# Mutational analysis of a minibinder against β-hydroxyacyl-ACP dehydratase

The target is a bacterial β-hydroxyacyl-ACP dehydratase, with the sequence: MMGIRSTEEMNKAPLAVEALLPHRGRMKLVDEVIEVDEEKAVTCSKVNEQWPFFDGNSVSALVLIELVAQTAGICNCWNGIREQGDKFVKKGWLVGVKHSRFFVDAIPLGARIITAIENQFKVENFREIAGTATIDSKLVGEVTLQLIQADSEEHDGDR

The starting design is an 87-residue minibinder: GRRSTVIVTVPLDEGEAPTVESDTDDADLIRFALNAVLLFRHNPSIFAFAPYTVDIEMNGRRVTIRLERDDDGDSVRVTFTFERLDD

Co-folded model of the target and the binder:
Amino acid sequence: MMGIRSTEEMNKAPLAVEALLPHRGRMKLVDEVIEVDEEKAVTCSKVNEQWPFFDGNSVSALVLIELVAQTAGICNCWNGIREQGDKFVKKGWLVGVKHSRFFVDAIPLGARIITAIENQFKVENFREIAGTATIDSKLVGEVTLQLIQADSEEHDGDR
Amino acid sequence: GRRSTVIVTVPLDEGEAPTVESDTDDADLIRFALNAVLLFRHNPSIFAFAPYTVDIEMNGRRVTIRLERDDDGDSVRVTFTFERLDD
């Protein structure tokens, strides 16, 4: 897969996934950011033995919810940094998983998952995000998330 | 369709183990519930914004997951309802 695409840093060290996600170790499930813009993100992930829910052969399809959430977080973080710079708070909350459909129960070791998300609604700090996951161009899951993005100046804001 | 319920009580102190109650002894449903709780613990804000509902369809089942803080506020009750959609 192609590496990270960023309109601002094509000729410098590209933004690593770790710059766009707080997740580390076994809980960092995104290996590459393939595309990201104001409304969309596409990522690539390869199932390995360190993933949560790995049972010796495969991982539960429940992991697709987390993949969609991490991919949405990448999109929101990338946009937040571009719009607010250092004031952007890399913090958001998952407040809903509306309809999710899984066309598989489990995803095998070594599978390469392409996760794509698109923002559906943005109202103030609320986001509704539609996500899909594919393996070998076949749809394996659909997830719709609802998120709240933290305010940019959280220590001045009221909760 | 038949309906099964699994309830996982998740302490907010991550040093304490969750507890499970169910009206079923179906190991696959109980394992599904425990795996989902591990997913939600990765996203601890889900517990902070309780009550919270997750709806999942897979393999002819509707899975409804309700997260609620207990009365003392030191744990989250996670209720899984599994319903067969069609035979």
């Amino acid at each position: 897969m192609m590496g990270i695409r960023s309109t601002e840093e094509m000729n410098k060290a590209p933004l690593a996934v770790e710059a766009l996600l707080p997740h580390r170790g076994r809980m960092k499930l995104v290996d590459e950011v393939i595309e990201v813009d104001e409304e969309k993100a596409v990522t690539c992930s390869k199932v390995n033995e360190q993933w949560p829910f790995f049972d010796g052969n495969s991982v539960s399809a429940l992991v697709l919810i987390e993949l969609v959430a991490q991919t949405a977080g990448i999109c929101n973080c990338w946009n937040g940094i571009r719009e607010q710079g250092d004031k952007f708070v890399k913090k958001g909350w998952l407040v809903g998983v509306k309809h999710s459909r899984f066309f598989v129960d489990a995803i095998p070791l070594g599978a390469r998952i392409i996760t794509a998300i698109e923002n559906q609604f943005k109202v103030e700090n609320f986001r509704e995000i539609a996500g899909t996951a594919t393996i070998d161009s076949k749809l394996v899951g659909e997830v719709t998330l609802q998120l709240i993005q933290a305010d940019s100046e959280e220590h001045d804001g009221d909760r | 369709g038949r309906r099964s319920t699994v309830i996982v009580t998740v302490p907010l102190d991550e040093g304490e183990a969750p507890t499970v109650e169910s009206d079923t002894d179906d190991a696959d449903l109980i394992r599904f519930a425990l795996n989902a709780v591990l997913l939600f613990r990765h996203n601890p804000s889900i517990f902070a914004f309780a009550p919270y509902t997750v709806d999942i369809e897979m393999n002819g089942r509707r899975v409804t997951i309700r997260l609620e803080r207990d009365d003392d506020g030191d744990s989250v009750r996670v209720t899984f309802t599994f319903e067969r959609l069609d035979d």

The site has two parts. The binder's third strand pairs with an exposed target strand from Val97 to Phe102, and the following loop reaches target Asp105. The binder's first helix covers target Met27, Phe53, Leu62 and Glu66, while its second rests near target Trp93 and Leu94.

All structures here are computed, so every effect on binding is a prediction rather than a measurement. Each mutant is compared with the parent sequence, the best design at that point.

## 1. Phe32→Trp and Leu39→Lys

With Phe32→Trp and Leu39→Lys, predicted affinity is far lower than that of the parent sequence, which is retained. Both positions lie in the binder's first helix, where Phe32 rests on target Leu62, and Leu39 on target Phe53 and Glu66. The mutant cannot be placed reliably on the target. Extra bulk or a partly buried charge could be responsible, but their effects cannot be separated.

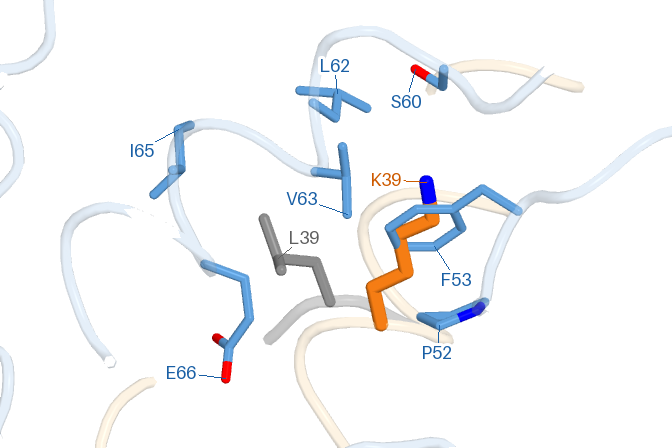
Leu39→Lys, overlaid on the parent pose near target Phe53, Leu62 and Glu66, with the old side chain gray, the new one orange and target residues blue. These views use one predicted model apiece and draw its polar contacts as dashes; the text follows the consensus of the predictions, so the two can differ.

## 2. Ala36→His

Carrying Ala36→His, the binder is predicted to underperform the parent sequence badly, and the mutation is dropped. Ala36, also in the first helix, only grazes target Leu62. With histidine no dependable binding mode emerges, perhaps because a polar ring fits poorly against this hydrophobic surface.

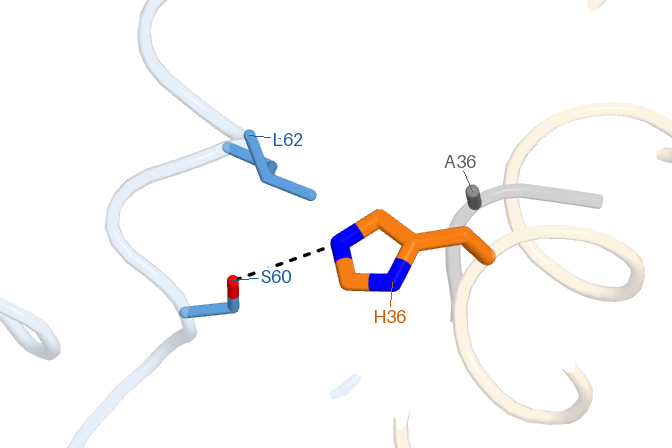
Ala36→His beside target Ser60 and Leu62.

## 3. Leu39→Val

Under Leu39→Val, the modelled interface becomes neither appreciably stronger nor weaker, so leucine stays. Valine keeps the contact with target Phe53 and trades Glu66 for Leu62 and Ile65. One aliphatic side chain apparently serves about as well as the other.

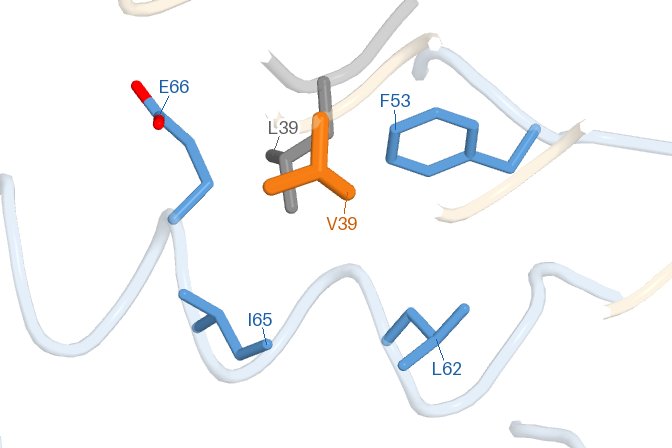
Leu39→Val among target Phe53, Leu62, Ile65 and Glu66.

## 4. Val54→Ile

Predicted affinity after Val54→Ile stands about level with that of the parent sequence, which is kept. Both β-branched residues suit the binder's third strand, and both lie against target Val97. Elsewhere, binder Leu39 gains contact with target Leu62, and binder Glu57 loses its salt bridge to target Arg101.

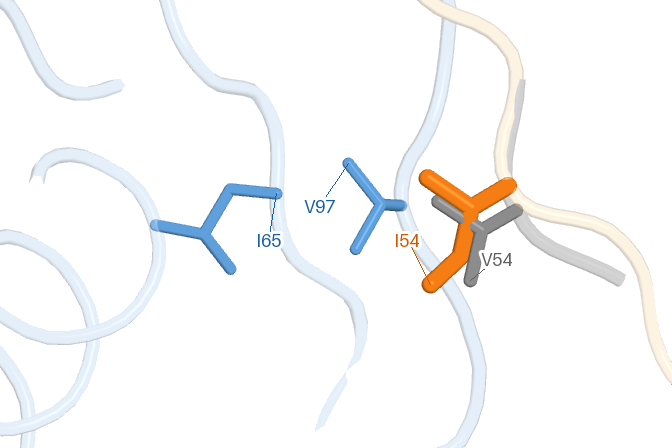
Val54→Ile with target Ile65 and Val97.

## 5. Asn59→Pro

When Asn59→Pro is introduced, the complex is predicted to be much tighter, and this mutant becomes the parent sequence. In the loop after the binder's third strand, asparagine hydrogen-bonds to target Asp105. Proline gives up that bond and settles against target Phe103 and Val104. Its nonpolar ring probably suits these neighbours and may also stiffen the loop.

Further away, binder Ala36 now packs against target Leu62, and binder Asn43 and Ser45 engage target Leu94, the latter through a hydrogen bond to its backbone. Binder Phe49 leaves target Trp93.

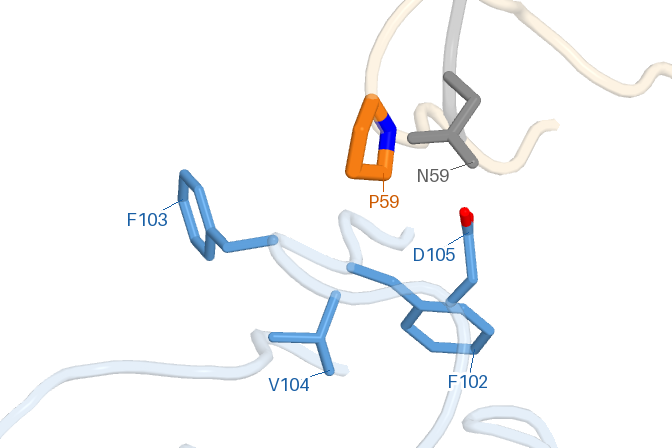
Asn59→Pro beside target Phe102, Phe103, Val104 and Asp105.

## 6. Ala36→Ile and Asn43→Val

With Ala36→Ile and Asn43→Val, the mutant's computed affinity is far lower, and neither mutation is kept. In the parent sequence, Ala36 meets target Leu62, while the loop residue Asn43 hydrogen-bonds to target Glu66 and touches Leu94. The mutant has no trustworthy placement. Valine cannot supply that hydrogen bond and isoleucine may crowd the helix, so either could contribute.

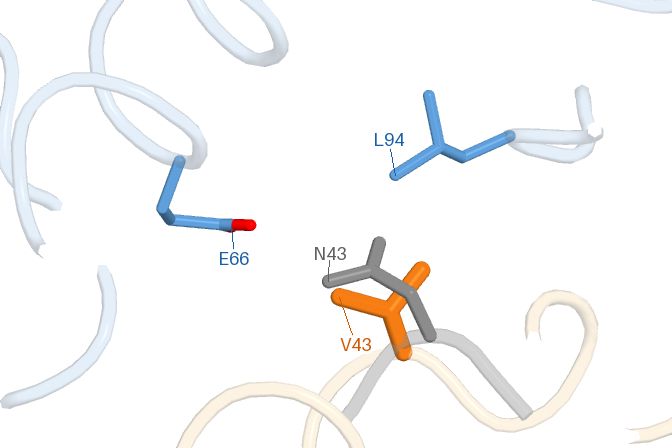
Asn43→Val near target Glu66 and Leu94.

## 7. Ile56→Met and Glu57→Leu

With Ile56→Met and Glu57→Leu in its third strand, the binder is expected to underperform the parent sequence, which stands. Methionine keeps isoleucine's contact with target Phe102 and adds Leu62. Leucine preserves the backbone hydrogen bonds to target Ser100 and Phe102 but loses the salt bridge to Arg101. Binder Ala36 and Met58 also lose contacts, although Pro59 gains one. Altered packing or the missing charge could explain the decline.

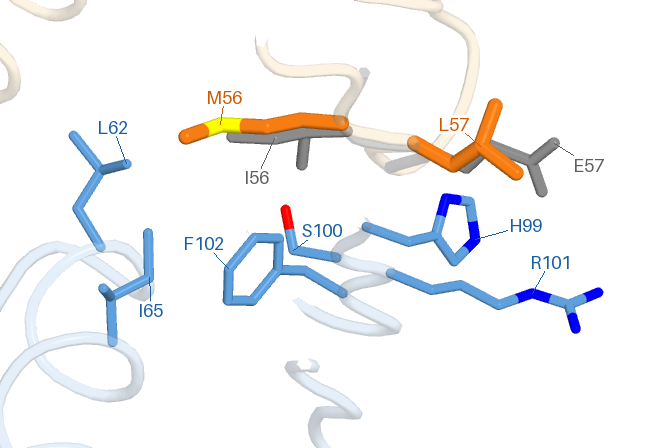
Ile56→Met and Glu57→Leu with target Leu62, Ser100, Arg101 and Phe102.

## 8. Glu57→Ala

Under Glu57→Ala, the predicted strength of the interface is essentially unchanged, and glutamate is retained. Alanine maintains the backbone pairing and still touches target Arg101, without a salt bridge. The ion pair therefore seems dispensable, and its loss alone is unlikely to explain mutant 7.

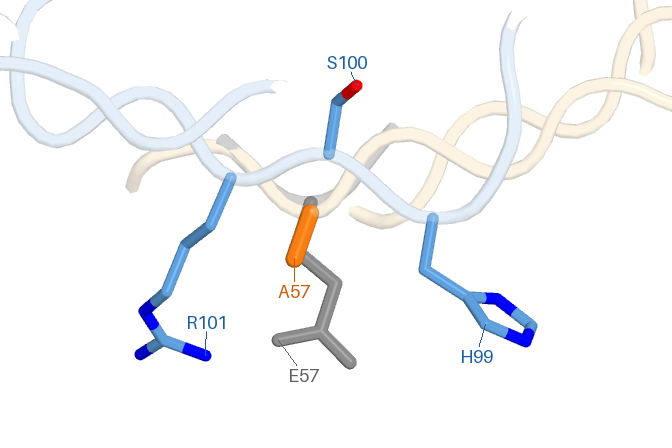
Glu57→Ala opposite target His99, Ser100 and Arg101.

## 9. Pro59→Asp

Computed affinity after Pro59→Asp stands far below that of the parent sequence, so proline stays. Aspartate abandons the packing against target Phe103 and Val104 and brings a negative charge close to Asp105. Binder Ala36 also loses target Leu62. Repulsion probably compounds the loss of the ring.

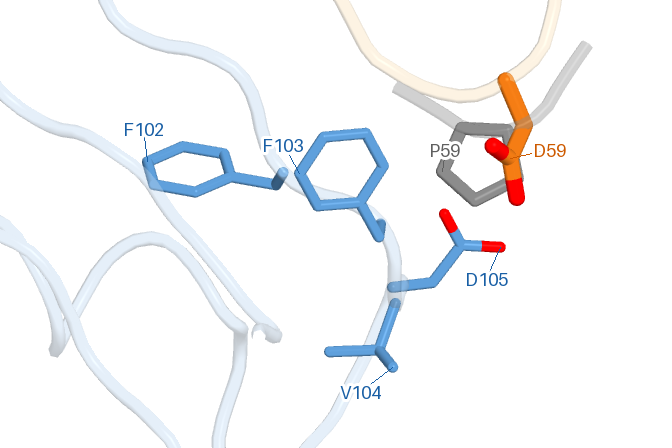
Pro59→Asp near target Phe103, Val104 and Asp105.

## 10. Ala36→Ile and Pro59→Gly

When Ala36→Ile and Pro59→Gly are introduced, the modelled complex is much weaker, and both are discarded. Isoleucine keeps alanine's contact with target Leu62, which binder Met58 now also reaches. Glycine loses target Phe103 and Val104 and merely brushes Phe102 and Asp105. A flexible loop without proline's packing is a plausible cause, although isoleucine, shared with mutant 6, may contribute.

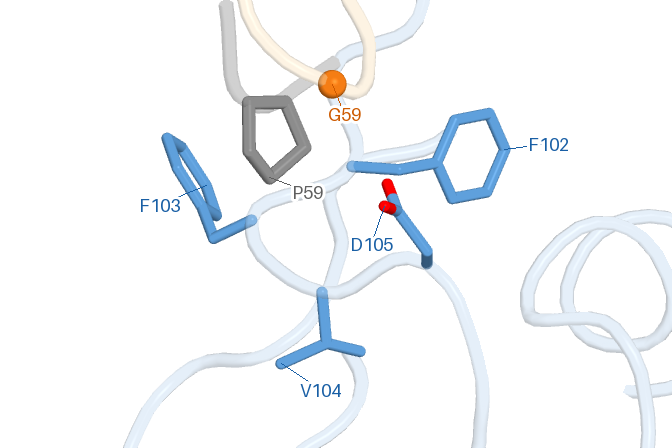
Pro59→Gly alongside target Phe102, Phe103, Val104 and Asp105.

## 11. Tyr52→Leu and Glu57→Asn

With Tyr52→Leu and Glu57→Asn, predicted affinity is about the same, and the parent sequence is unchanged. Binder Tyr52, in the third strand, by now only skims target Val95 and Gly96, and leucine likewise skims Val95. Asparagine loses the salt bridge to target Arg101 but keeps the backbone bonds. Neither original side chain appears essential.

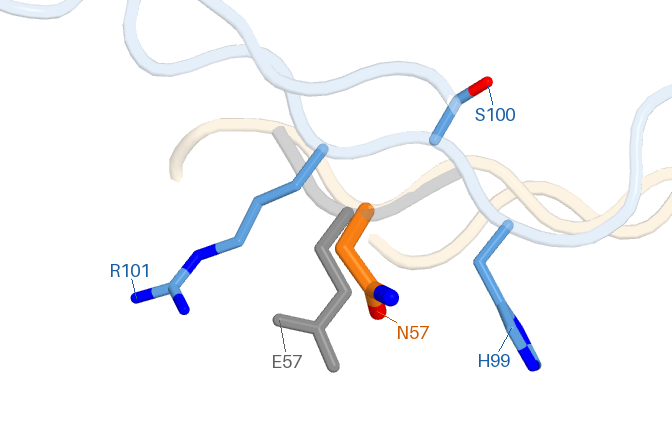
Glu57→Asn facing target His99, Ser100 and Arg101.

## 12. Leu38→Glu and Tyr52→Gln

Carrying Leu38→Glu and Tyr52→Gln, the binder is predicted to outperform the parent sequence, and both mutations are carried forward. In the first helix, glutamate packs against target Phe53, presumably through its methylene groups, where leucine makes only slight contact. Glutamine replaces tyrosine's marginal contacts with a hydrogen bond to the backbone of target Val95. Binder Ile46 also gains target Gly96, and binder Glu57 gains target His99. Both mutations plausibly make better use of loosely engaged positions, but neither can be credited alone.

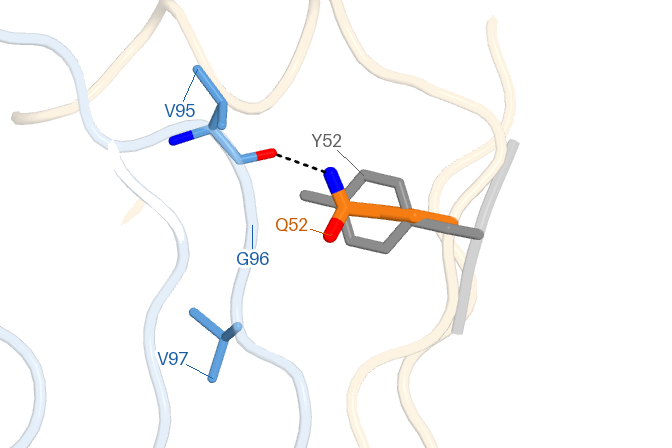
Tyr52→Gln beside target Val95, Gly96 and Val97.

## 13. Val54→Ile

Under Val54→Ile, now in the updated parent sequence, the interface is expected to be about equally strong, so valine stays. Either residue packs against target Val97. A new salt bridge between binder Arg61 and target Asp105 brings no evident benefit.

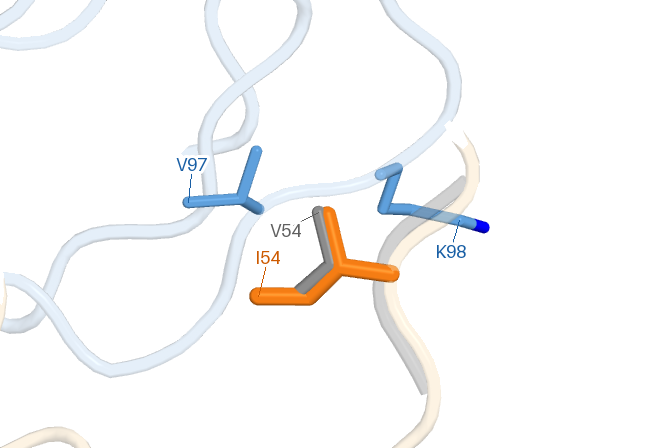
Val54→Ile next to target Val97 and Lys98.

## 14. Glu57→Trp

Predicted affinity after Glu57→Trp stands roughly level with that of the parent sequence, which is retained. Tryptophan loses the salt bridge but preserves the backbone bonds and the packing against target His99 and Arg101. Tolerance of both alanine and tryptophan suggests that this position acts mainly through its backbone.

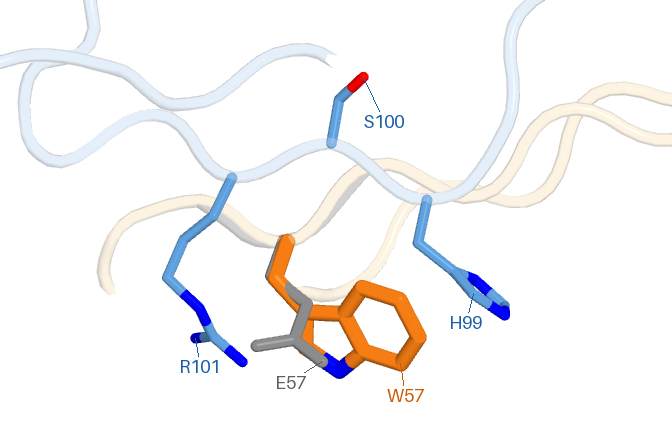
Glu57→Trp across from target His99, Ser100 and Arg101.

## 15. Phe32→Met and Glu57→Lys

When Phe32→Met and Glu57→Lys are introduced, the computed complex is weaker, and neither is adopted. Methionine scarcely reaches target Leu62, against which phenylalanine packs. Lysine keeps the backbone bonds but loses the salt bridge and the packing against target His99 and Arg101. Binder Ala36 and Ile46 also lose contacts, while Pro59 gains target Asp105. Poorer cover of Leu62, a positive charge opposite Arg101, or both may be responsible.

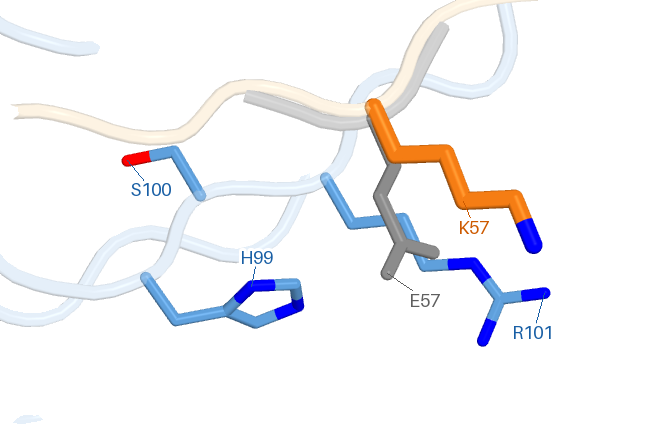
Glu57→Lys with target His99, Ser100 and Arg101.

## Requirements of the site

The best design is mutant 12, which combines Leu38→Glu, Tyr52→Gln and Asn59→Pro: GRRSTVIVTVPLDEGEAPTVESDTDDADLIRFALNAVELFRHNPSIFAFAPQTVDIEMPGRRVTIRLERDDDGDSVRVTFTFERLDD

Its interface is modelled with confidence, and it is predicted to bind far better than the starting design.

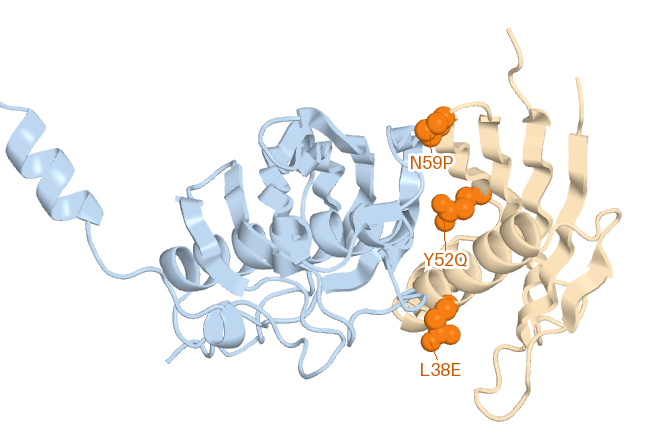
The final complex, with the target pale blue, the binder pale orange and side chains that differ from the start as orange spheres.

The predictions favor a binder strand paired with the backbone of target Ser100 and Phe102, followed by proline at position 59 against target Phe103 and Val104. Proline is the clearest single gain, and an acidic residue there, near target Asp105, is best avoided. Binder position 54 accepts valine or isoleucine against target Val97. Position 57 accepts varied side chains without needing a salt bridge, although leucine and lysine each appear in a double mutant with lower predicted affinity.

Against target Phe53 and Leu62, the models favor a small residue at binder position 36 and an aliphatic one at 39. Glu38 and Gln52, the latter bonded to the target's Val95 backbone, are supported as a pair. Evidence for keeping binder Phe32, Ile56 and Asn43, which hydrogen-bonds to target Glu66, comes only from double mutants. Overall, the predictions favor preserving this hydrophobic packing and avoiding added bulk or buried charge where the first helix meets target Leu62.